Scientist: The target is an AAA ATPase from the Terrabacteria group.

Target sequence: MIISEVSQGQKAPYSVSGTVLTVGTVAIDLQERQQSVQNVVNVCLDNQLQTMAEGLGAWYVATIVIPPRQRQLTPTGELDEDENEIMTEIGLPLDTNRVELRLWGLPQAYNQESIPEESNEEVSE

Starting minibinder: GIYRFKIKSKKYGDLEIIIDLDKDELTVKRNGKIEQIFDGKMLERTARDEFGVKADKKKLASLVRYSSQFIVLLYYLVKTGKIKSSPIEINN

Predicted complex (target, then binder):
């Protein structure tokens, strides 16, 4: 797996078991997600900067770039009329070494107590 | 060059975003203190992967200004010349 850092600071823990990448509490089956084109999967913090979930949110935790499925021409073992090898195209399993995991620094608020509630969110003055 | 953007928020503090294109860096300060320094090349790659052809000022205006998506797109628009001046302040 290709590990890149977007910013300094604490990163979410991650692990890989087979083709499953876990970032914090979010598990992603990389092989299941692989497509015929590049597939970008995000893990983000929610608007309270406390809970990690797949998809878009307030703050990137990880950006996972899954490469397109590789294909290989393989001889069938048979010959055509002109005695040339007959070839077939086989999709290859995911090579997890080709997956990029971009890690973002976690914001300071992530490990703090919950923001005291609310009154309403205030925007610029 | 260097570009500076200021965002005021009572909930999230006063943010200053400093983009230094000569260093390929984006710095976020919160209430006058450096919070994070981002690798501009990684921001640019993320912007291409995330926004593609929709990387424009209209999309930027739709993003929450304390979000990392805003930071990514802002850097990209400055880097690609779609934002050519450094506003002193961005309204939240």
């Amino acid at each position: 797996m290709i590990i890149s850092e977007v910013s300094q600071g604490q990163k979410a823990p991650y692990s890989v078991s087979g083709t499953v990448l876990t970032v914090g509490t979010v598990a992603i089956d990389l092989q299941e997600r692989q497509q015929s084109v590049q597939n970008v999967v995000n893990v983000c913090l929610d608007n309270q900067l406390q809970t990690m979930a797949e998809g878009l949110g307030a703050w990137y935790v990880a950006t996972i770039v899954i490469p397109p499925r590789q294909r290989q021409l393989t001889p069938t073992g048979e010959l055509d009329e002109d005695e040339n090898e007959i070839m077939t195209e086989i999709g290859l399993p995911l090579d997890t070494n080709r997956v990029e995991l971009r890690l973002w620094g976690l914001p300071q608020a992530y490990n703090q107590e919950s923001i005291p509630e609310e009154s309403n969110e205030e925007v610029s003055e | 060059g260097i570009y500076r953007f200021k965002i005021k928020s009572k909930k999230y503090g006063d943010l200053e975003i400093i983009i230094d294109l000569d260093k390929d860096e984006l710095t976020v300060k919160r209430n006058g203190k450096i919070e994070q320094i981002f690798d501009g090349k990684m921001l640019e790659r993320t912007a291409r992967d995330e926004f593609g052809v929709k990387a424009d000022k209209k999309k930027l205006a739709s993003l929450v200004r304390y979000s990392s998506q805003f930071i990514v797109l802002l850097y990209y628009l400055v880097k690609t010349g779609k934002i050519k001046s450094s506003p002193i302040e961005i309204n939240n």

Colleague: All structures and outcomes here are computed from models of the binding interface rather than measured.

Scientist: What does p.Ser67Leu do in the binder's third helix?

Colleague: It is predicted to improve binding and becomes the reference. Serine rests against target Ala58; leucine reaches target Trp59 and takes over a backbone hydrogen bond to Ala58 from binder Ser68. Binder Tyr66 also settles against target Leu56 and Gly57. A nonpolar side chain plausibly suits the tryptophan ring.

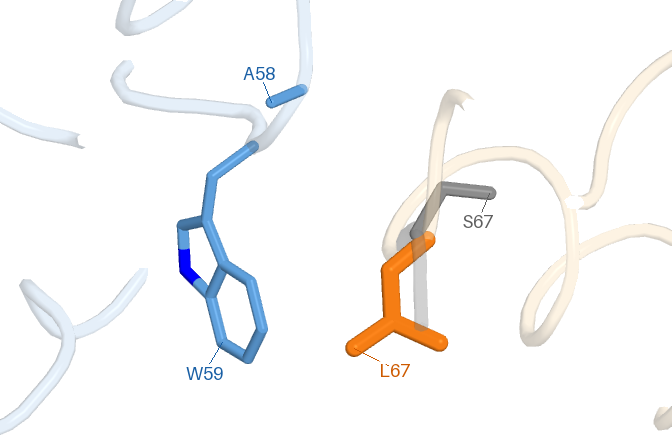
Mutation p.Ser67Leu near target Ala58 and Trp59, with the old side chain gray, the new one orange and target residues blue. In every panel, a dashed line is a polar contact in that particular model; the text goes by what most predictions agree on, which may be fewer bonds.

Scientist: And p.Leu67Gly at the same position?

Colleague: Computed binding goes down, so leucine stays. Glycine only grazes target Ala58 and Trp59, giving up the backbone bond and the packing. Its flexibility may also loosen the helix.

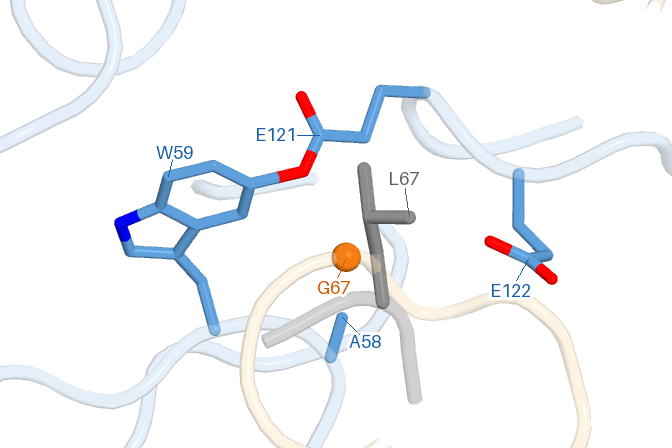
Mutation p.Leu67Gly near target Ala58 and Trp59.

Scientist: What about p.Asp49Glu in the first helix?

Colleague: Predicted affinity is about the same, and aspartate stays. Glutamate keeps the salt bridge to target Arg102, trades a hydrogen bond with target Gln38 for contact with Val40, and approaches the target's like-charged Glu100. The gains and losses may cancel.

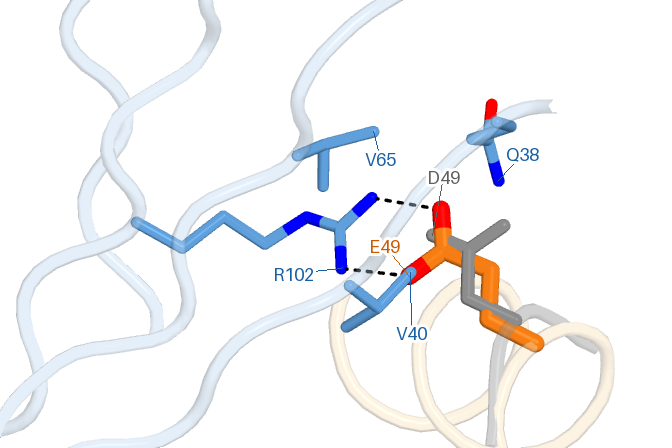
Mutation p.Asp49Glu with target Gln38, Val40 and Arg102.

Scientist: How does the neighboring p.Glu50Gln fare?

Colleague: It scores far below the reference. Glutamine retains the hydrogen bond to target Asn42 and adds one to Tyr60, but elsewhere binder Glu35 and Gln36 lose their bonds to target Gln108 and Ser7, respectively. Those losses or the missing charge may matter; the local contacts don't explain the drop.

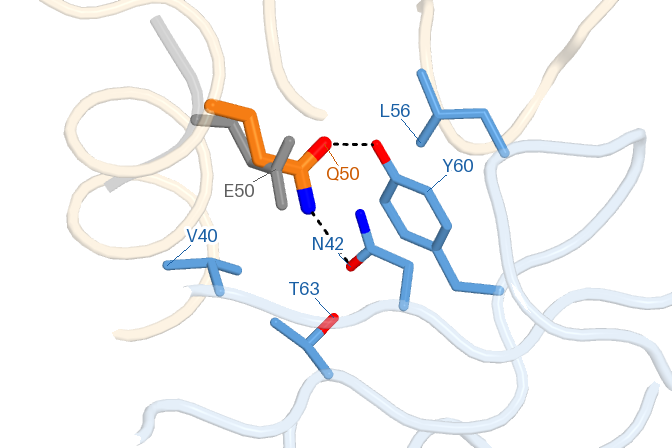
Mutation p.Glu50Gln beside target Asn42 and Tyr60.

Scientist: What happens with p.Gln36Glu in the fourth strand?

Colleague: It is predicted to impair binding. The hydrogen bond to target Ser7 survives and contact with Trp59 appears, but bonds to the target backbone at Gly105 and Leu106 vanish. Glutamine's amide can donate hydrogen bonds to backbone carbonyls, whereas glutamate cannot, which probably accounts for the difference.

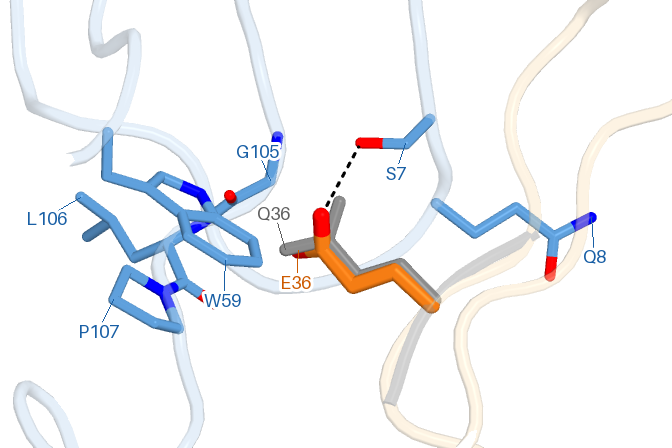
Mutation p.Gln36Glu with target Ser7, Trp59, Gly105 and Leu106.

Scientist: Back in the first helix, what about p.Asp49Trp?

Colleague: Predicted affinity is much lower. Aspartate bonds to target Gln38 and pairs with Arg102, while the tryptophan variant has no reliable modelled placement, leaving its contacts unknown. Lost charge and added bulk are both plausible causes.

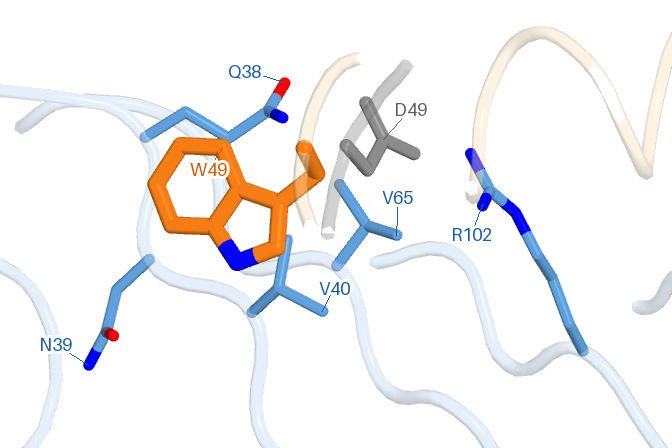
Mutation p.Asp49Trp near target Gln38, Val40 and Arg102.

Scientist: And p.Ile7Asn in the first strand?

Colleague: Computed binding goes down sharply. Isoleucine only brushes target Val123, and asparagine makes no consistent target contact. Yet the binder shifts, gaining hydrogen bonds around target Ala58 to Tyr60 while losing contacts at Gln108 and Ser4. A polar residue here may disturb the binder's own packing.

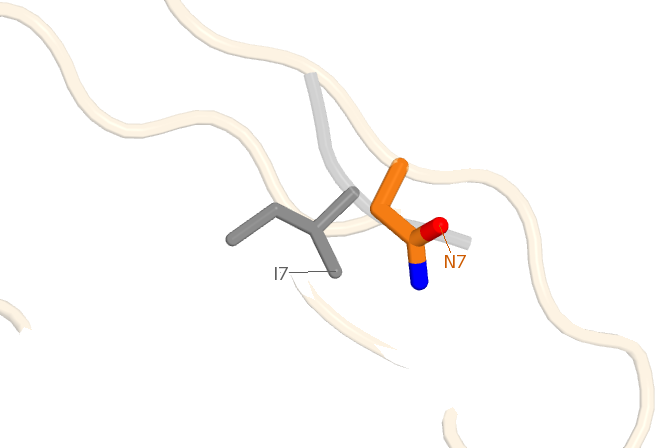
Mutation p.Ile7Asn, with the old binder laid onto the new pose and no target residue close enough to draw.

Scientist: What does p.Tyr66Trp do in the loop before the third helix?

Colleague: It is predicted to be harmful. Both rings lie against target Leu56 and Gly57, and binder Ser68 even regains its backbone bond to target Ala58. The contacts leave this decline unexplained.

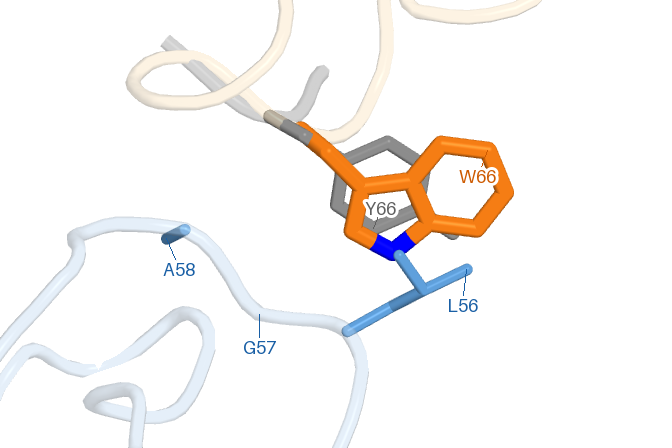
Mutation p.Tyr66Trp beside target Leu56, Gly57 and Ala58.

Scientist: How does the round with p.Met42Phe, in the first helix, turn out?

Colleague: The variant scores below the reference. Methionine touches target Ser4, Val6 and Arg102; phenylalanine keeps Ser4 and Val6 but loses Arg102. Despite new contacts elsewhere, a rigid ring may fit this spot less well than an aliphatic chain.

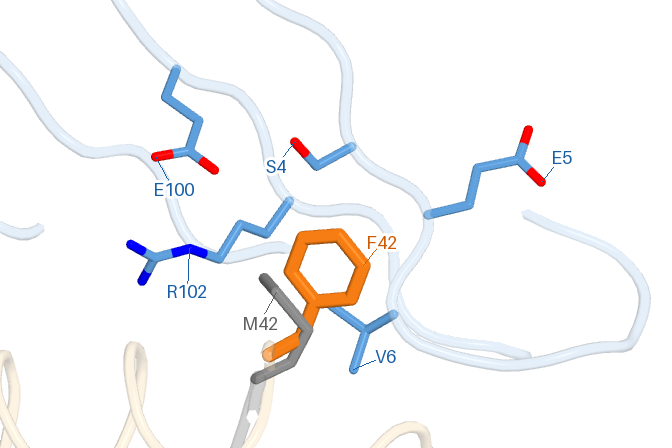
Mutation p.Met42Phe with target Ser4, Val6 and Arg102.

Scientist: What about p.Tyr66Asp in the loop?

Colleague: Predicted affinity is lower. Aspartate keeps tyrosine's contact with target Gly57 but not with Leu56, and binder Glu35 lets go of target Gln108. A short, charged side chain is probably a poor partner for that leucine.

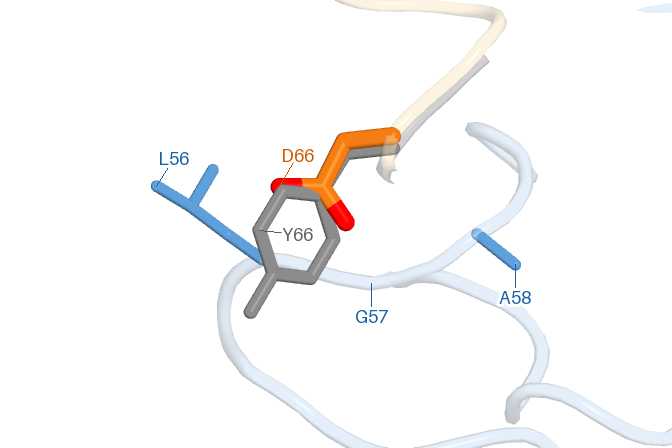
Mutation p.Tyr66Asp near target Leu56 and Gly57.

Scientist: And p.Met42Ile in the first helix?

Colleague: Computed binding goes up, and this mutation joins p.Ser67Leu in the reference. Isoleucine stays against target Val6 and Arg102 but leaves Ser4. Binder Arg45 now hydrogen-bonds to that serine and leans on target Arg102, although binder Gln36 loses its bond to target Leu106. The compact, branched side chain may give Arg45 room to settle.

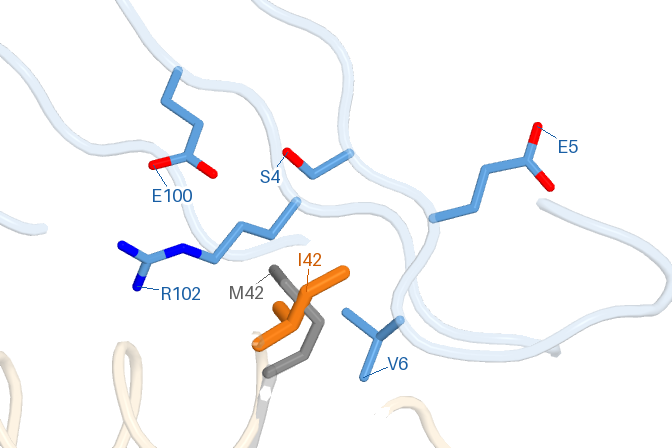
Mutation p.Met42Ile among target Ser4, Val6 and Arg102.

Scientist: What comes of p.Tyr66Leu in the loop?

Colleague: It scores below the new reference. Leucine touches target Gly57 but loses Leu56, and packing also slips elsewhere, including binder Val72 against target Tyr60. With tryptophan and aspartate also falling short, tyrosine's particular shape seems to matter more than hydrophobicity alone.

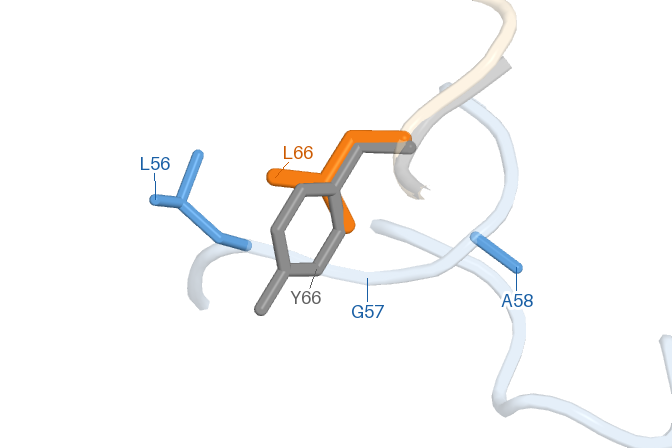
Mutation p.Tyr66Leu beside target Leu56 and Gly57.

Scientist: How about p.Asp39Tyr in the fourth strand?

Colleague: It is predicted to impair binding severely. The backbone hydrogen bond to target Val6 remains, and the ring adds packing against Val6 and Ser7. Extra contact is therefore no guarantee of a gain, and these contacts don't reveal the cause.

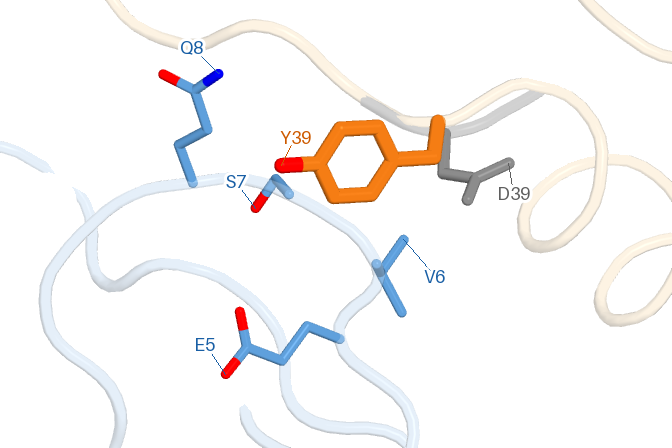
Mutation p.Asp39Tyr with target Val6 and Ser7.

Scientist: What does p.Tyr12Ala do in the loop after the first strand?

Colleague: It is predicted to be harmless, with no real gain, so tyrosine stays. Alanine gives up contact with target Leu49, and binder Lys11 loses its bond to the backbone of target Asn47. Those interactions apparently contribute little.

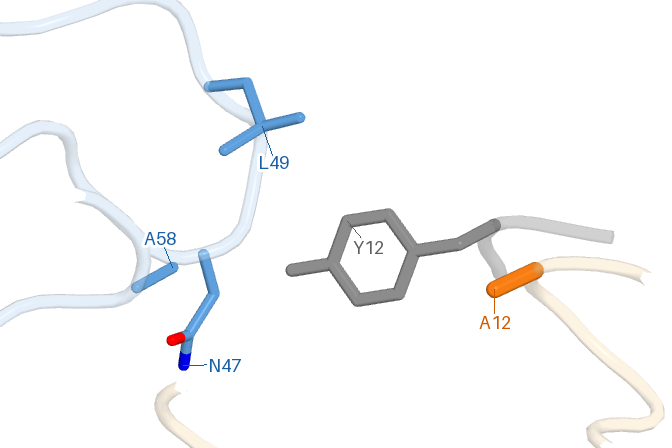
Mutation p.Tyr12Ala near target Asn47 and Leu49.

Scientist: And the round with p.Asn91Lys, in the fifth strand?

Colleague: Computed binding is essentially unchanged, and the reference stands. Neither residue makes a lasting contact with the target, which probably explains why the added charge matters so little.

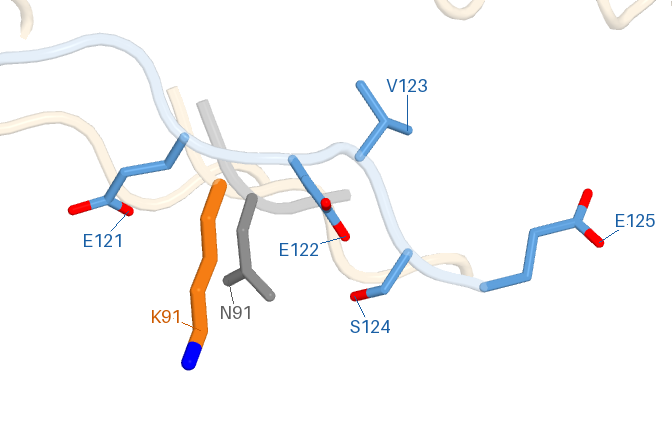
Mutation p.Asn91Lys with target Glu121 through Glu125.

Scientist: What about p.Asp39Met in the fourth strand?

Colleague: Predicted affinity is far lower. Methionine preserves aspartate's backbone bond to target Val6, so again the contacts offer no explanation. Since tyrosine fares similarly, aspartate's charge or small size may be important.

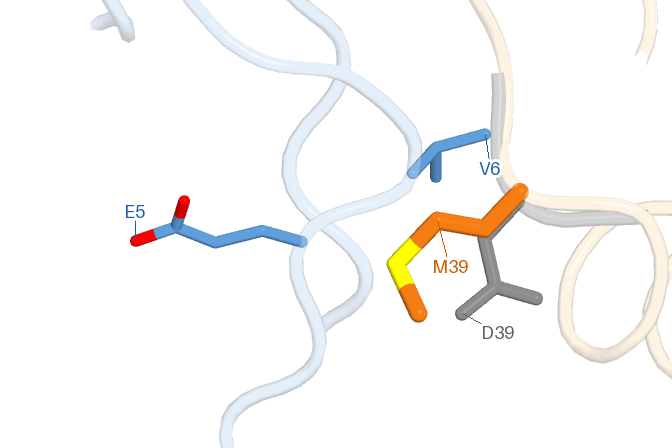
Mutation p.Asp39Met beside target Glu5 and Val6.

Scientist: Which design is best overall?

Colleague: The one carrying p.Ser67Leu + p.Met42Ile. Its predicted affinity is far higher than the starting design's, and its interface is modelled with confidence.

Final sequence: GIYRFKIKSKKYGDLEIIIDLDKDELTVKRNGKIEQIFDGKILERTARDEFGVKADKKKLASLVRYLSQFIVLLYYLVKTGKIKSSPIEINN

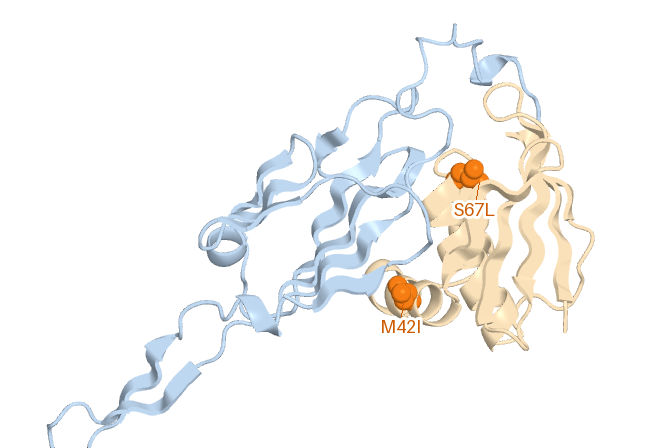
The whole final complex, with the target pale blue, the binder pale orange and the side chains from p.Ser67Leu + p.Met42Ile as orange spheres.

Scientist: So what does this target want from a binder?

Colleague: The predictions favor covering the target's aromatic patch of Trp59, Tyr60 and Trp104. Binder Leu67 does this alongside Phe38, Leu43, Ser68, Gln69 and Val72, though of these only position 67 is varied. They also favor a branched aliphatic residue at binder position 42, against target Val6 and Arg102, and tyrosine at 66, against target Leu56 and Gly57.

Among the binder's polar positions, they favor a hydrogen-bond donor at 36 for the target backbone at Gly105, aspartate at 39 by target Val6, an acid at 49 for target Arg102, and glutamate at 50 by target Asn42. Binder positions 12 and 91 look tolerant. The predictions disfavor glycine at 67, large rings at 42 or 49, a polar replacement for Ile7, and giving up the acids at 39 or 50, even when the substitute adds contacts.